The target was an LHH domain-containing protein from Pseudomonadota.

Target sequence: MSGIDGFQKHHIIPQQLKNHALLKEAGMNIHSIKNVIYLPRSADAHPTRTIHRGSHPKYTNSIEKKMDNLLKIGQNNNWTQTEYKDALRELIRSERANLRSGKTILNKNSIRTKGC

Starting minibinder: SMSRPQMKQRLQAMVREKRPLMRRLRRMRRAAAARGARRVEDFPPADRAEYEGIAARIDRIFGRIMRLLNRLEDALIAAQ

Co-folded model of the target and the binder:
Amino acid sequence: MSGIDGFQKHHIIPQQLKNHALLKEAGMNIHSIKNVIYLPRSADAHPTRTIHRGSHPKYTNSIEKKMDNLLKIGQNNNWTQTEYKDALRELIRSERANLRSGKTILNKNSIRTKGC
Amino acid sequence: SMSRPQMKQRLQAMVREKRPLMRRLRRMRRAAAARGARRVEDFPPADRAEYEGIAARIDRIFGRIMRLLNRLEDALIAAQ
Repeated sequence: MSGIDGFQKHHIIPQQLKNHALLKEAGMNIHSIKNVIYLPRSADAHPTRTIHRGSHPKYTNSIEKKMDNLLKIGQNNNWTQTEYKDALRELIRSERANLRSGKTILNKNSIRTKGC
Repeated sequence: SMSRPQMKQRLQAMVREKRPLMRRLRRMRRAAAARGARRVEDFPPADRAEYEGIAARIDRIFGRIMRLLNRLEDALIAAQ
């Protein structure tokens, strides 16, 4: 789906992690629509809510740690591809909810609204 | 139910509705800052009331946008 004016498209599992072993075990394409979220751009942000801007290194590190943990659990429990896929889908669903609510912020400078 | 193109069209319309309100708030803050009022609490009472009224309108539009955007995303995911 192409862009929507006033919004920007993000990967919930960041593209920097495209080669992570959990994606291979789950057989998941990182460009799947299930891994995409639309979020407001700074120019169209809420006057008092956190806005998204810039790079997301802390978010990427947090996601990587969670993926590493799921991979370890799956290896220790001899998961099938379906079990890996279900665990990864649950991680994505959980992070989508956190991003939608504002509990999770994509960059360290998104806590304050500027100019509002 | 609304089609995906119709949802996108309505989202764009709501963004267009919100945009001039955002511009007005930014203008009001710039004018106040030029007079030394850095916080909305420091605005003259009438200006503070206008600012907060416009901000509340923006908040309502933003809520509608986010709900529809989330519905569009959910519909795209369910179609997989």

All complexes were modeled, and all binding outcomes were predicted from them rather than measured.

## Mutant 1: Leu11 and Glu73

The starting binder, as the first working design, received methionine in place of both Leu11 and Glu73. Leu11 had rested against target Ile4. Glu73 had touched target Ile37 and Tyr38, hydrogen-bonded to the Tyr38 backbone and formed salt bridges with Arg96 and Arg100.

The pair was predicted to be neutral and was not kept. The binder shifted, Met11 found no lasting partner, and Met73 settled against target Ile33, Val36 and Tyr38. Binder Phe62 and Met66 also reached target Phe7, so new nonpolar packing may have offset the lost charge pairing.

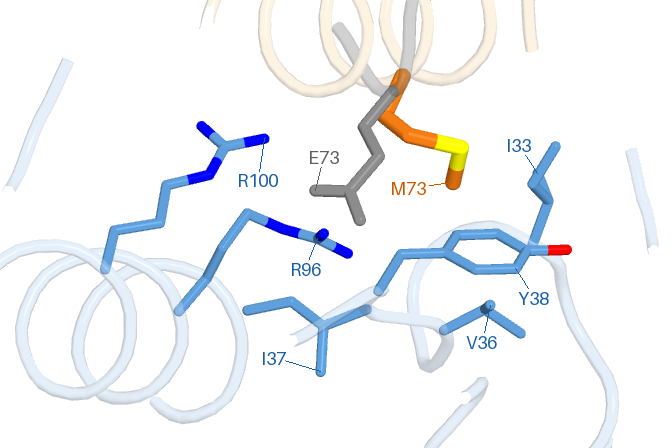
Methionine (orange) in place of Glu73 (gray), with target residues in blue, including Ile33, Tyr38, Arg96 and Arg100. The close-ups each come from a single predicted structure, whose polar contacts are dashed; the text goes by what most predictions agree on, which may be fewer bonds.

## Mutant 2: Leu69 and Glu73

Methionine went in place of Leu69, which had packed against target Phe7 and Tyr38, and aspartate in place of Glu73, the partner of target Ile37, Tyr38, Arg96 and Arg100.

Predicted affinity was about the same, and neither change was retained. In a shifted pose, Met69 added target His46 and Arg49 to its contacts. Asp73 still paired with the arginines but lost the Tyr38 backbone bond, probably because it was shorter. Gains and losses may have canceled.

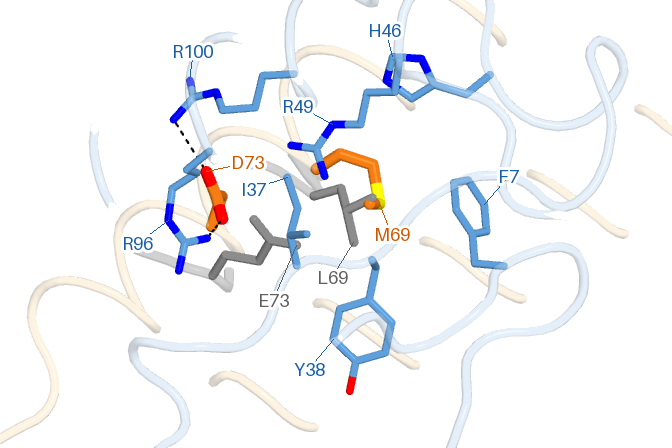
Aspartate in place of Glu73 and methionine in place of Leu69, with target Phe7, Tyr38, Arg49, Arg96 and Arg100.

## Mutant 3: Lys8

This mutant had glutamine in place of Lys8, a first-helix residue lying against target Ile4. Computed binding held level, so lysine stayed. Gln8 leaned on target Met1 instead, apparently an even trade along the target's N-terminal loop.

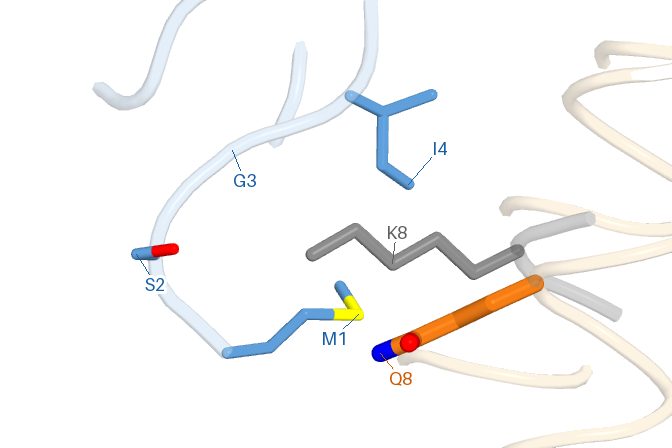
Glutamine in place of Lys8, beside target Met1, Ser2, Gly3 and Ile4.

## Mutant 4: Phe62 and Leu72

The second helix took serine in place of Phe62 and proline in place of Leu72. Phe62 had sat against target Pro40, His46 and Arg49, while Leu72 only grazed Ile4.

The combination was computed to be unfavorable and was dropped. No reliable complex emerged, leaving no new contacts to inspect. Serine removed a broad packing surface, and proline tends to break helices, so either could have been responsible.

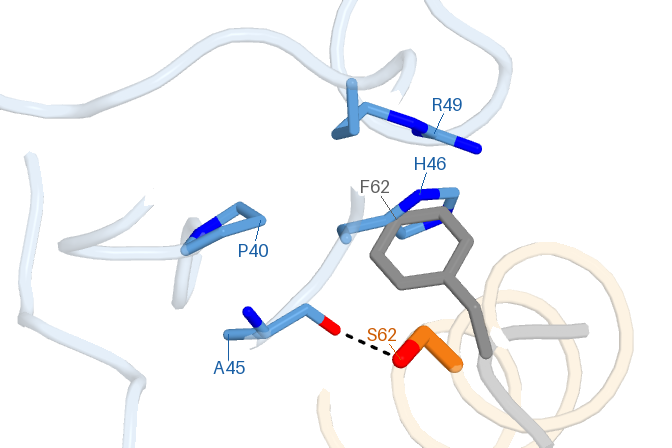
Serine in place of Phe62, with target Pro40, Ala45, His46 and Arg49.

## Mutant 5: Asp59 and Ile77

Leucine in place of Asp59 came with tryptophan in place of Ile77. The aspartate had hydrogen-bonded to target His46, and the isoleucine had lain against target Lys34 and Arg96.

Predicted affinity was lower, and the working design stood. The binder could not be placed with confidence. Losing a polar contact at position 59 or crowding the target at position 77 were both plausible causes.

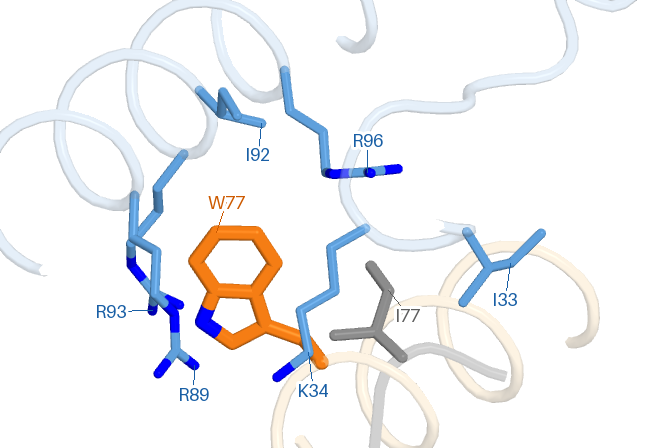
Tryptophan in place of Ile77, with target Ile33, Lys34, Arg93 and Arg96.

## Mutant 6: Val15 and Ile58

Here asparagine stood in place of Val15 and tryptophan in place of Ile58, whose side chains had met target Phe7 and Pro47, respectively.

Computed binding went down, and both changes were discarded. The pose was uncertain, but a polar amide may have suited the phenyl ring poorly, or the indole may have been too bulky beside the proline.

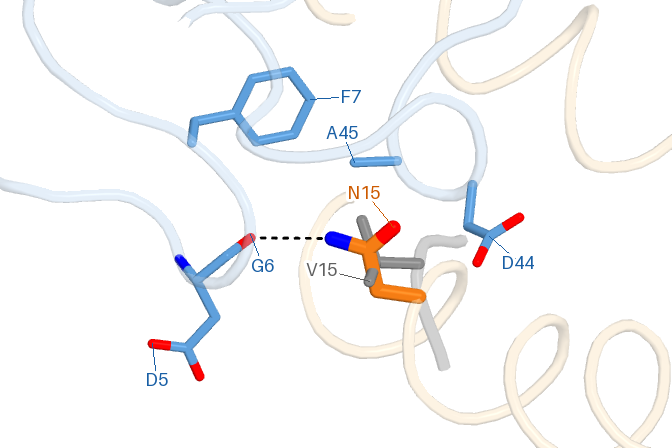
Asparagine in place of Val15, with target Asp5, Phe7 and Asp44.

## Mutant 7: Tyr51

Phenylalanine in place of Tyr51 removed a hydroxyl from a residue with no persistent target contact. The change was predicted to be neutral and was left behind. Phe51 also stayed off the interface, which likely explained the result, although binder Asp59 gained a salt bridge with target Arg49.

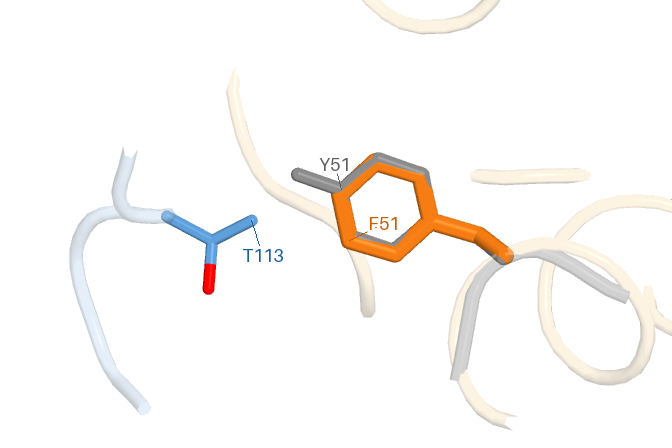
Phenylalanine in place of Tyr51, with target Thr113 and the old binder overlaid on the new pose.

## Mutant 8: Met22 and Ile77

Leucine was put in place of Met22, which had brushed target Ala45 and Pro47, and glutamine in place of Ile77, which had packed against target Lys34 and Arg96.

This pair was predicted to be deleterious and was not adopted. It gave no dependable pose. Glutamine may have been a poorer match than isoleucine for the aliphatic stems of those basic residues, though its effect was not isolated.

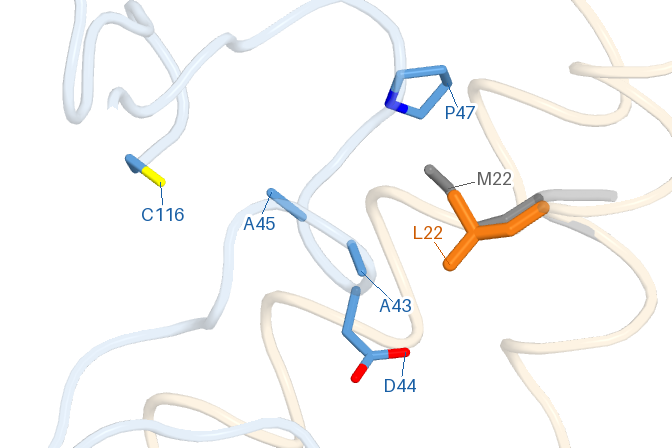
Leucine in place of Met22, with target Asp44, Ala45 and Pro47.

## Mutant 9: Leu11 and Asn70

This mutant carried isoleucine in place of Leu11, the neighbor of target Ile4, and histidine in place of Asn70. The asparagine had lain against target Arg100, hydrogen-bonding to it through both side chain and backbone.

Predicted affinity was higher, and the mutant became the working design. Ile11 only skimmed target Ile4 and Phe7, while His70 kept the packing and backbone bond to Arg100 without the side-chain bond. Binder Met66 took over from Val15 against target Phe7. These contacts did not readily explain the gain, and neither change could be credited alone.

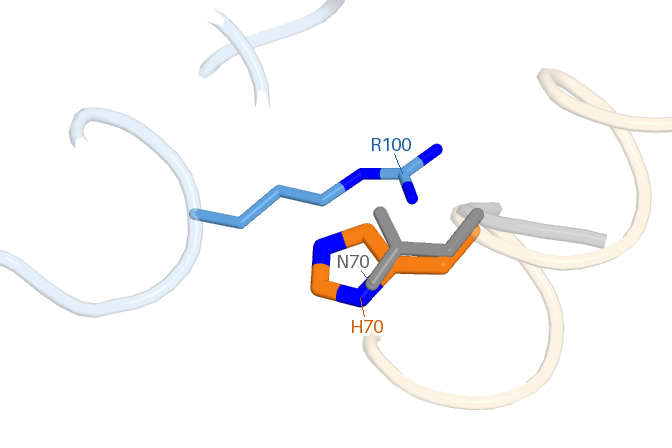
Histidine in place of Asn70, beside target Arg100.

## Mutant 10: Ala55

Threonine went in place of Ala55, a second-helix residue without a regular target partner. Computed binding was essentially unchanged, and alanine remained. Thr55 found no partner either, presumably lying too far away for its extra bulk to matter.

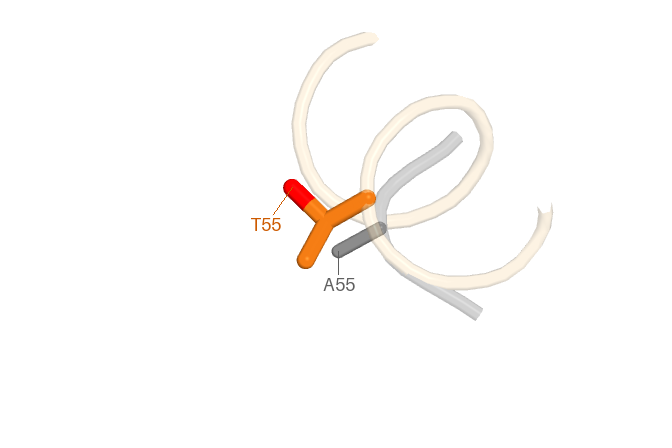
Threonine in place of Ala55, with no target residue near enough to show.

## Mutant 11: Glu73

Glutamine in place of Glu73 preserved the size but removed the charge of the residue that had engaged target Ile37, Tyr38, Arg96 and Arg100.

The change was computed to be unfavorable, so glutamate stayed. Gln73 touched target Tyr38 and hydrogen-bonded to Arg100, but the salt bridges and the Tyr38 backbone bond were gone. Charge therefore seemed valuable here. The uncharged methionine of mutant 1 may have escaped a penalty through its different packing or its companion change.

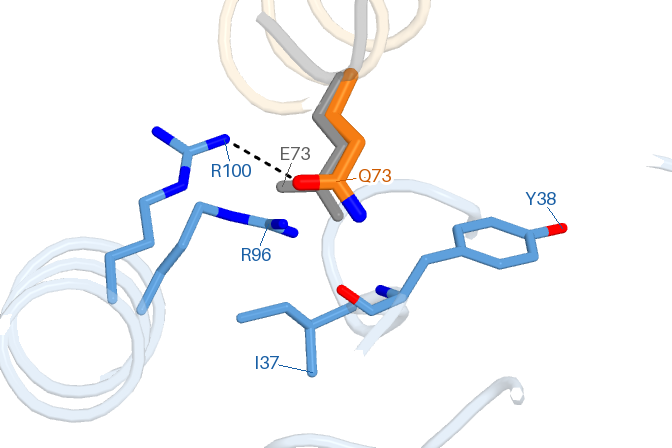
Glutamine in place of Glu73, with target Ile37, Tyr38, Arg96 and Arg100.

## Mutant 12: Phe62 and Leu76

Leucine in place of Phe62 was combined with isoleucine in place of Leu76. The ring had contacted target Pro40, His46 and Arg49, and Leu76 had touched target Met1.

Computed binding fell, and the pair was set aside. Leu62 made only glancing contact with target His46, whereas Ile76 kept Met1 and added Ile33. Lost ring packing was thus the likelier cause.

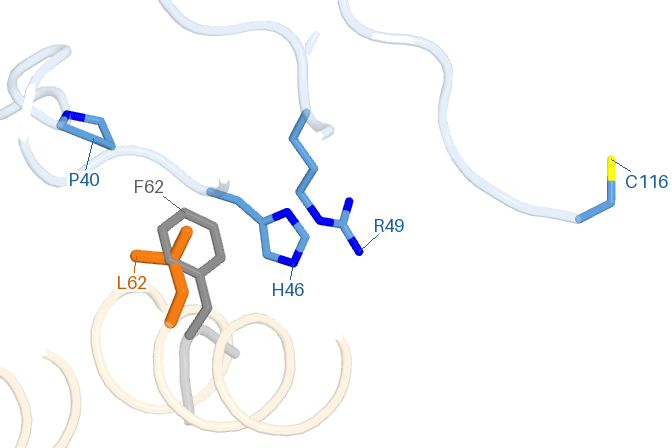
Leucine in place of Phe62, with target Pro40, His46 and Arg49.

## Mutant 13: Asp74

The binder received glutamine in place of Asp74, which had formed a salt bridge with target Arg100.

Predicted affinity was far lower, and aspartate was retained. No trustworthy pose remained. Since this was the only change, a short acidic side chain beside target Arg100 appeared to be an important anchor.

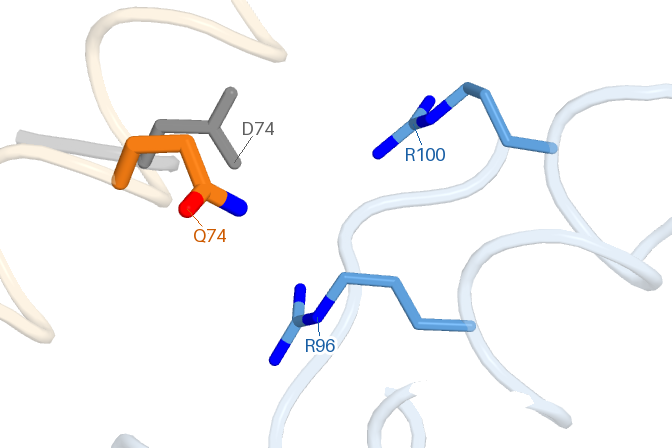
Glutamine in place of Asp74, with target Arg96 and Arg100.

## Mutant 14: Met22 and Leu76

Leucine in place of Met22 returned, now with histidine in place of Leu76. In the working design, the old residues had rested on target Pro47 and Met1, respectively.

The result was predicted to be neutral, and neither was carried forward. Leu22 met target Asp44 and Pro47, and His76 met Met1 and Ile33, so the existing packing survived. This tolerance of leucine hinted that Gln77 had been the liability in mutant 8.

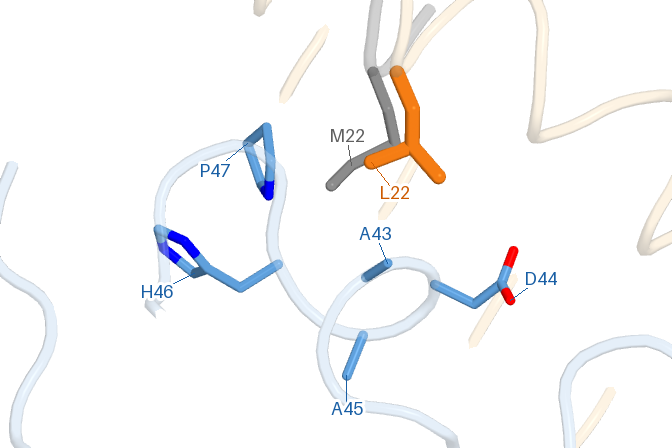
Leucine in place of Met22, along the target loop from Ala43 to Pro47.

## Mutant 15: Met22 and Arg26

The first helix took isoleucine in place of Met22, which had packed against target Pro47, and methionine in place of Arg26, which had just reached target Ala43.

Predicted affinity hardly moved, leaving the working design as it was. Ile22 lightly touched target Asp44 and Ala45, and Met26 made no consistent contact. This edge of the interface seemed to contribute little.

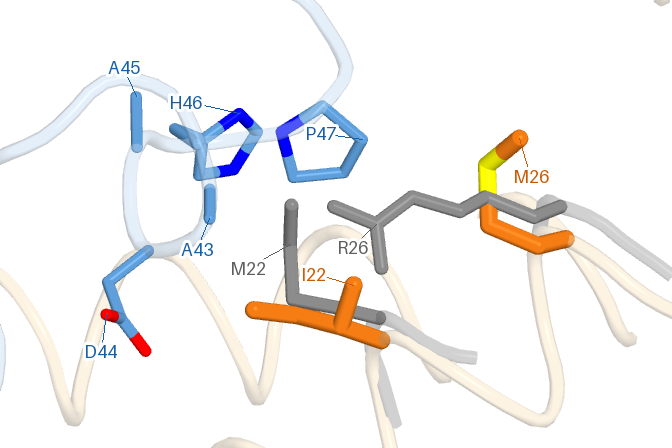
Isoleucine in place of Met22 and methionine in place of Arg26, with target Ala43 through Pro47.

## Mutant 16: Leu69

Methionine in place of Leu69, the residue against target Phe7 and Tyr38, was now tested alone.

It was predicted to be beneficial and joined the working design. Met69 held on to the aromatic rings and also reached target Ile4, suggesting that a longer, flexible chain filled this hydrophobic patch better. In mutant 2, the accompanying aspartate or the different background may have masked that benefit.

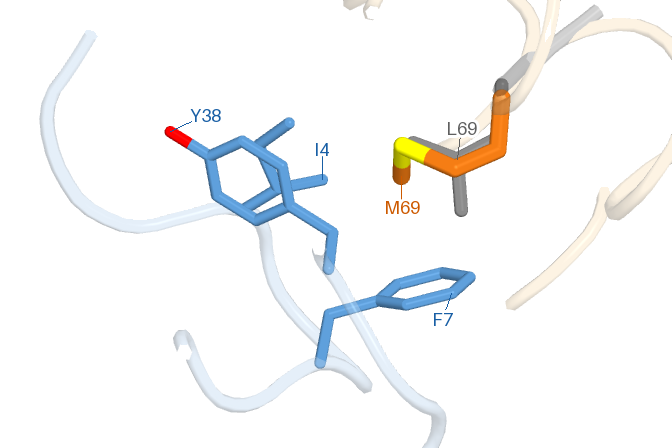
Methionine in place of Leu69, with target Ile4, Phe7 and Tyr38.

## Mutant 17: Ile11 and His70

Tryptophan went in place of Ile11, which had grazed target Ile4 and Phe7, and tyrosine in place of His70, which had held target Arg100 by packing and a backbone hydrogen bond.

Computed binding went down sharply, and the mutant was rejected. Trp11 spread across target Ile4, Asp5 and Phe7, but the binder shifted and Tyr70 lay against target Ile33 instead of Arg100. Binder Lys18 lost its bond to the target Asp44 backbone, and binder Arg19 its salt bridge with Asp5. Either larger ring may have forced the less favorable arrangement.

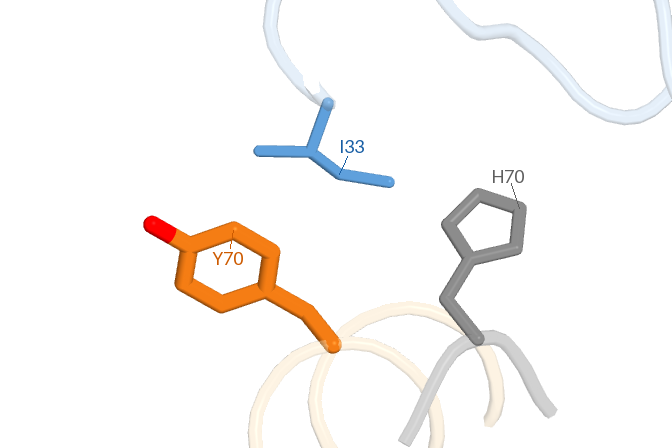
Tyrosine in place of His70, with target Ile33 and the old binder overlaid on the new pose.

## Mutant 18: Gln12 and Phe62

Glutamate in place of Gln12 accompanied histidine in place of Phe62. Gln12 had scarcely reached target Ile4 and Asp5, and Phe62 by now lay against target Pro40 and Ala45.

The pair was computed to be favorable, and both were kept. Glu12 packed against target Ile4 and Asp5 and hydrogen-bonded to the Asp5 backbone, while His62 rested on target Arg49. A firmer hold on the N-terminal loop may have helped, and histidine preserved a flat ring that serine and leucine had lacked, but the contributions could not be separated.

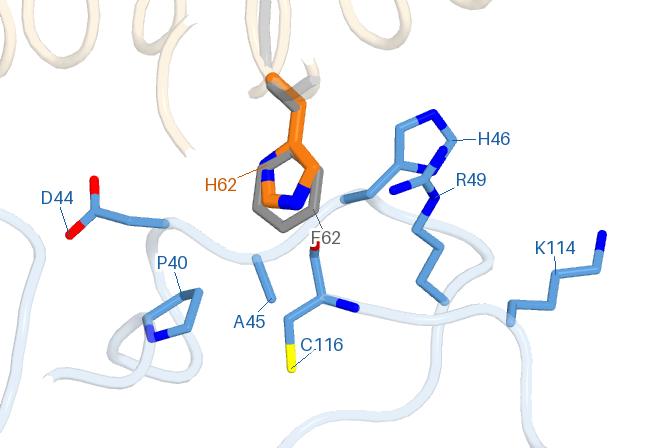
Histidine in place of Phe62, with target Pro40, Ala45, His46 and Arg49.

## What the target wants from a binder

Mutant 18 was the best design overall, with predicted affinity far higher than the starting binder's and a confidently modeled interface. It carried Ile11, Glu12, His62, Met69 and His70.

Final sequence: SMSRPQMKQRIEAMVREKRPLMRRLRRMRRAAAARGARRVEDFPPADRAEYEGIAARIDRIHGRIMRLMHRLEDALIAAQ

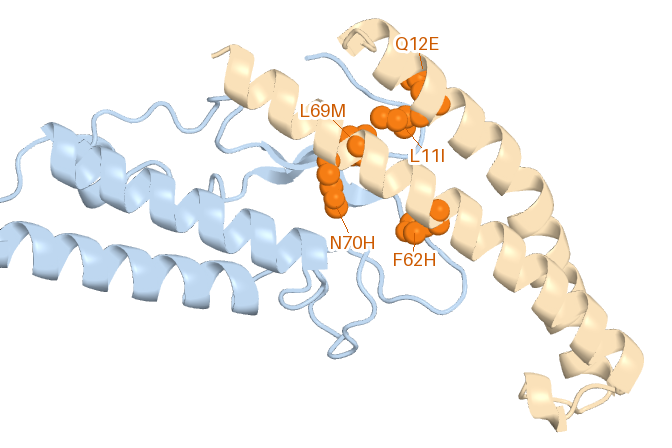
The final complex, with the target pale blue, the binder pale orange and the changed side chains as orange spheres.

The predictions favored acidic residues facing target Arg96 and Arg100: aspartate at binder position 74, and glutamate at 73, long enough to reach the target Tyr38 backbone too. Nearby, the best design set His70 against target Arg100 and Ile77 against target Lys34 and Arg96.

On the target's hydrophobic patch of Ile4, Phe7 and Tyr38, the models preferred methionine at binder position 69, supported by Ile11, Ile65 and Met66. Along the target loop from Pro40 to Arg49, they appeared to favor a flat ring at position 62, alongside binder Ile58 and Asp59. The first helix supplied polar links, with Glu12 and Lys18 bonding to the target backbone and Arg19 pairing with target Asp5 and Asp44.

Binder positions 8, 22, 26, 51, 55 and 76 showed some latitude. The predictions argued most directly against glutamine at 73 or 74. Less certainly, because the changes came in pairs, they disfavored losing the ring at 62, proline at 72, asparagine at 15, leucine at 59, glutamine at 77, and large aromatics at 11, 58, 70 or 77.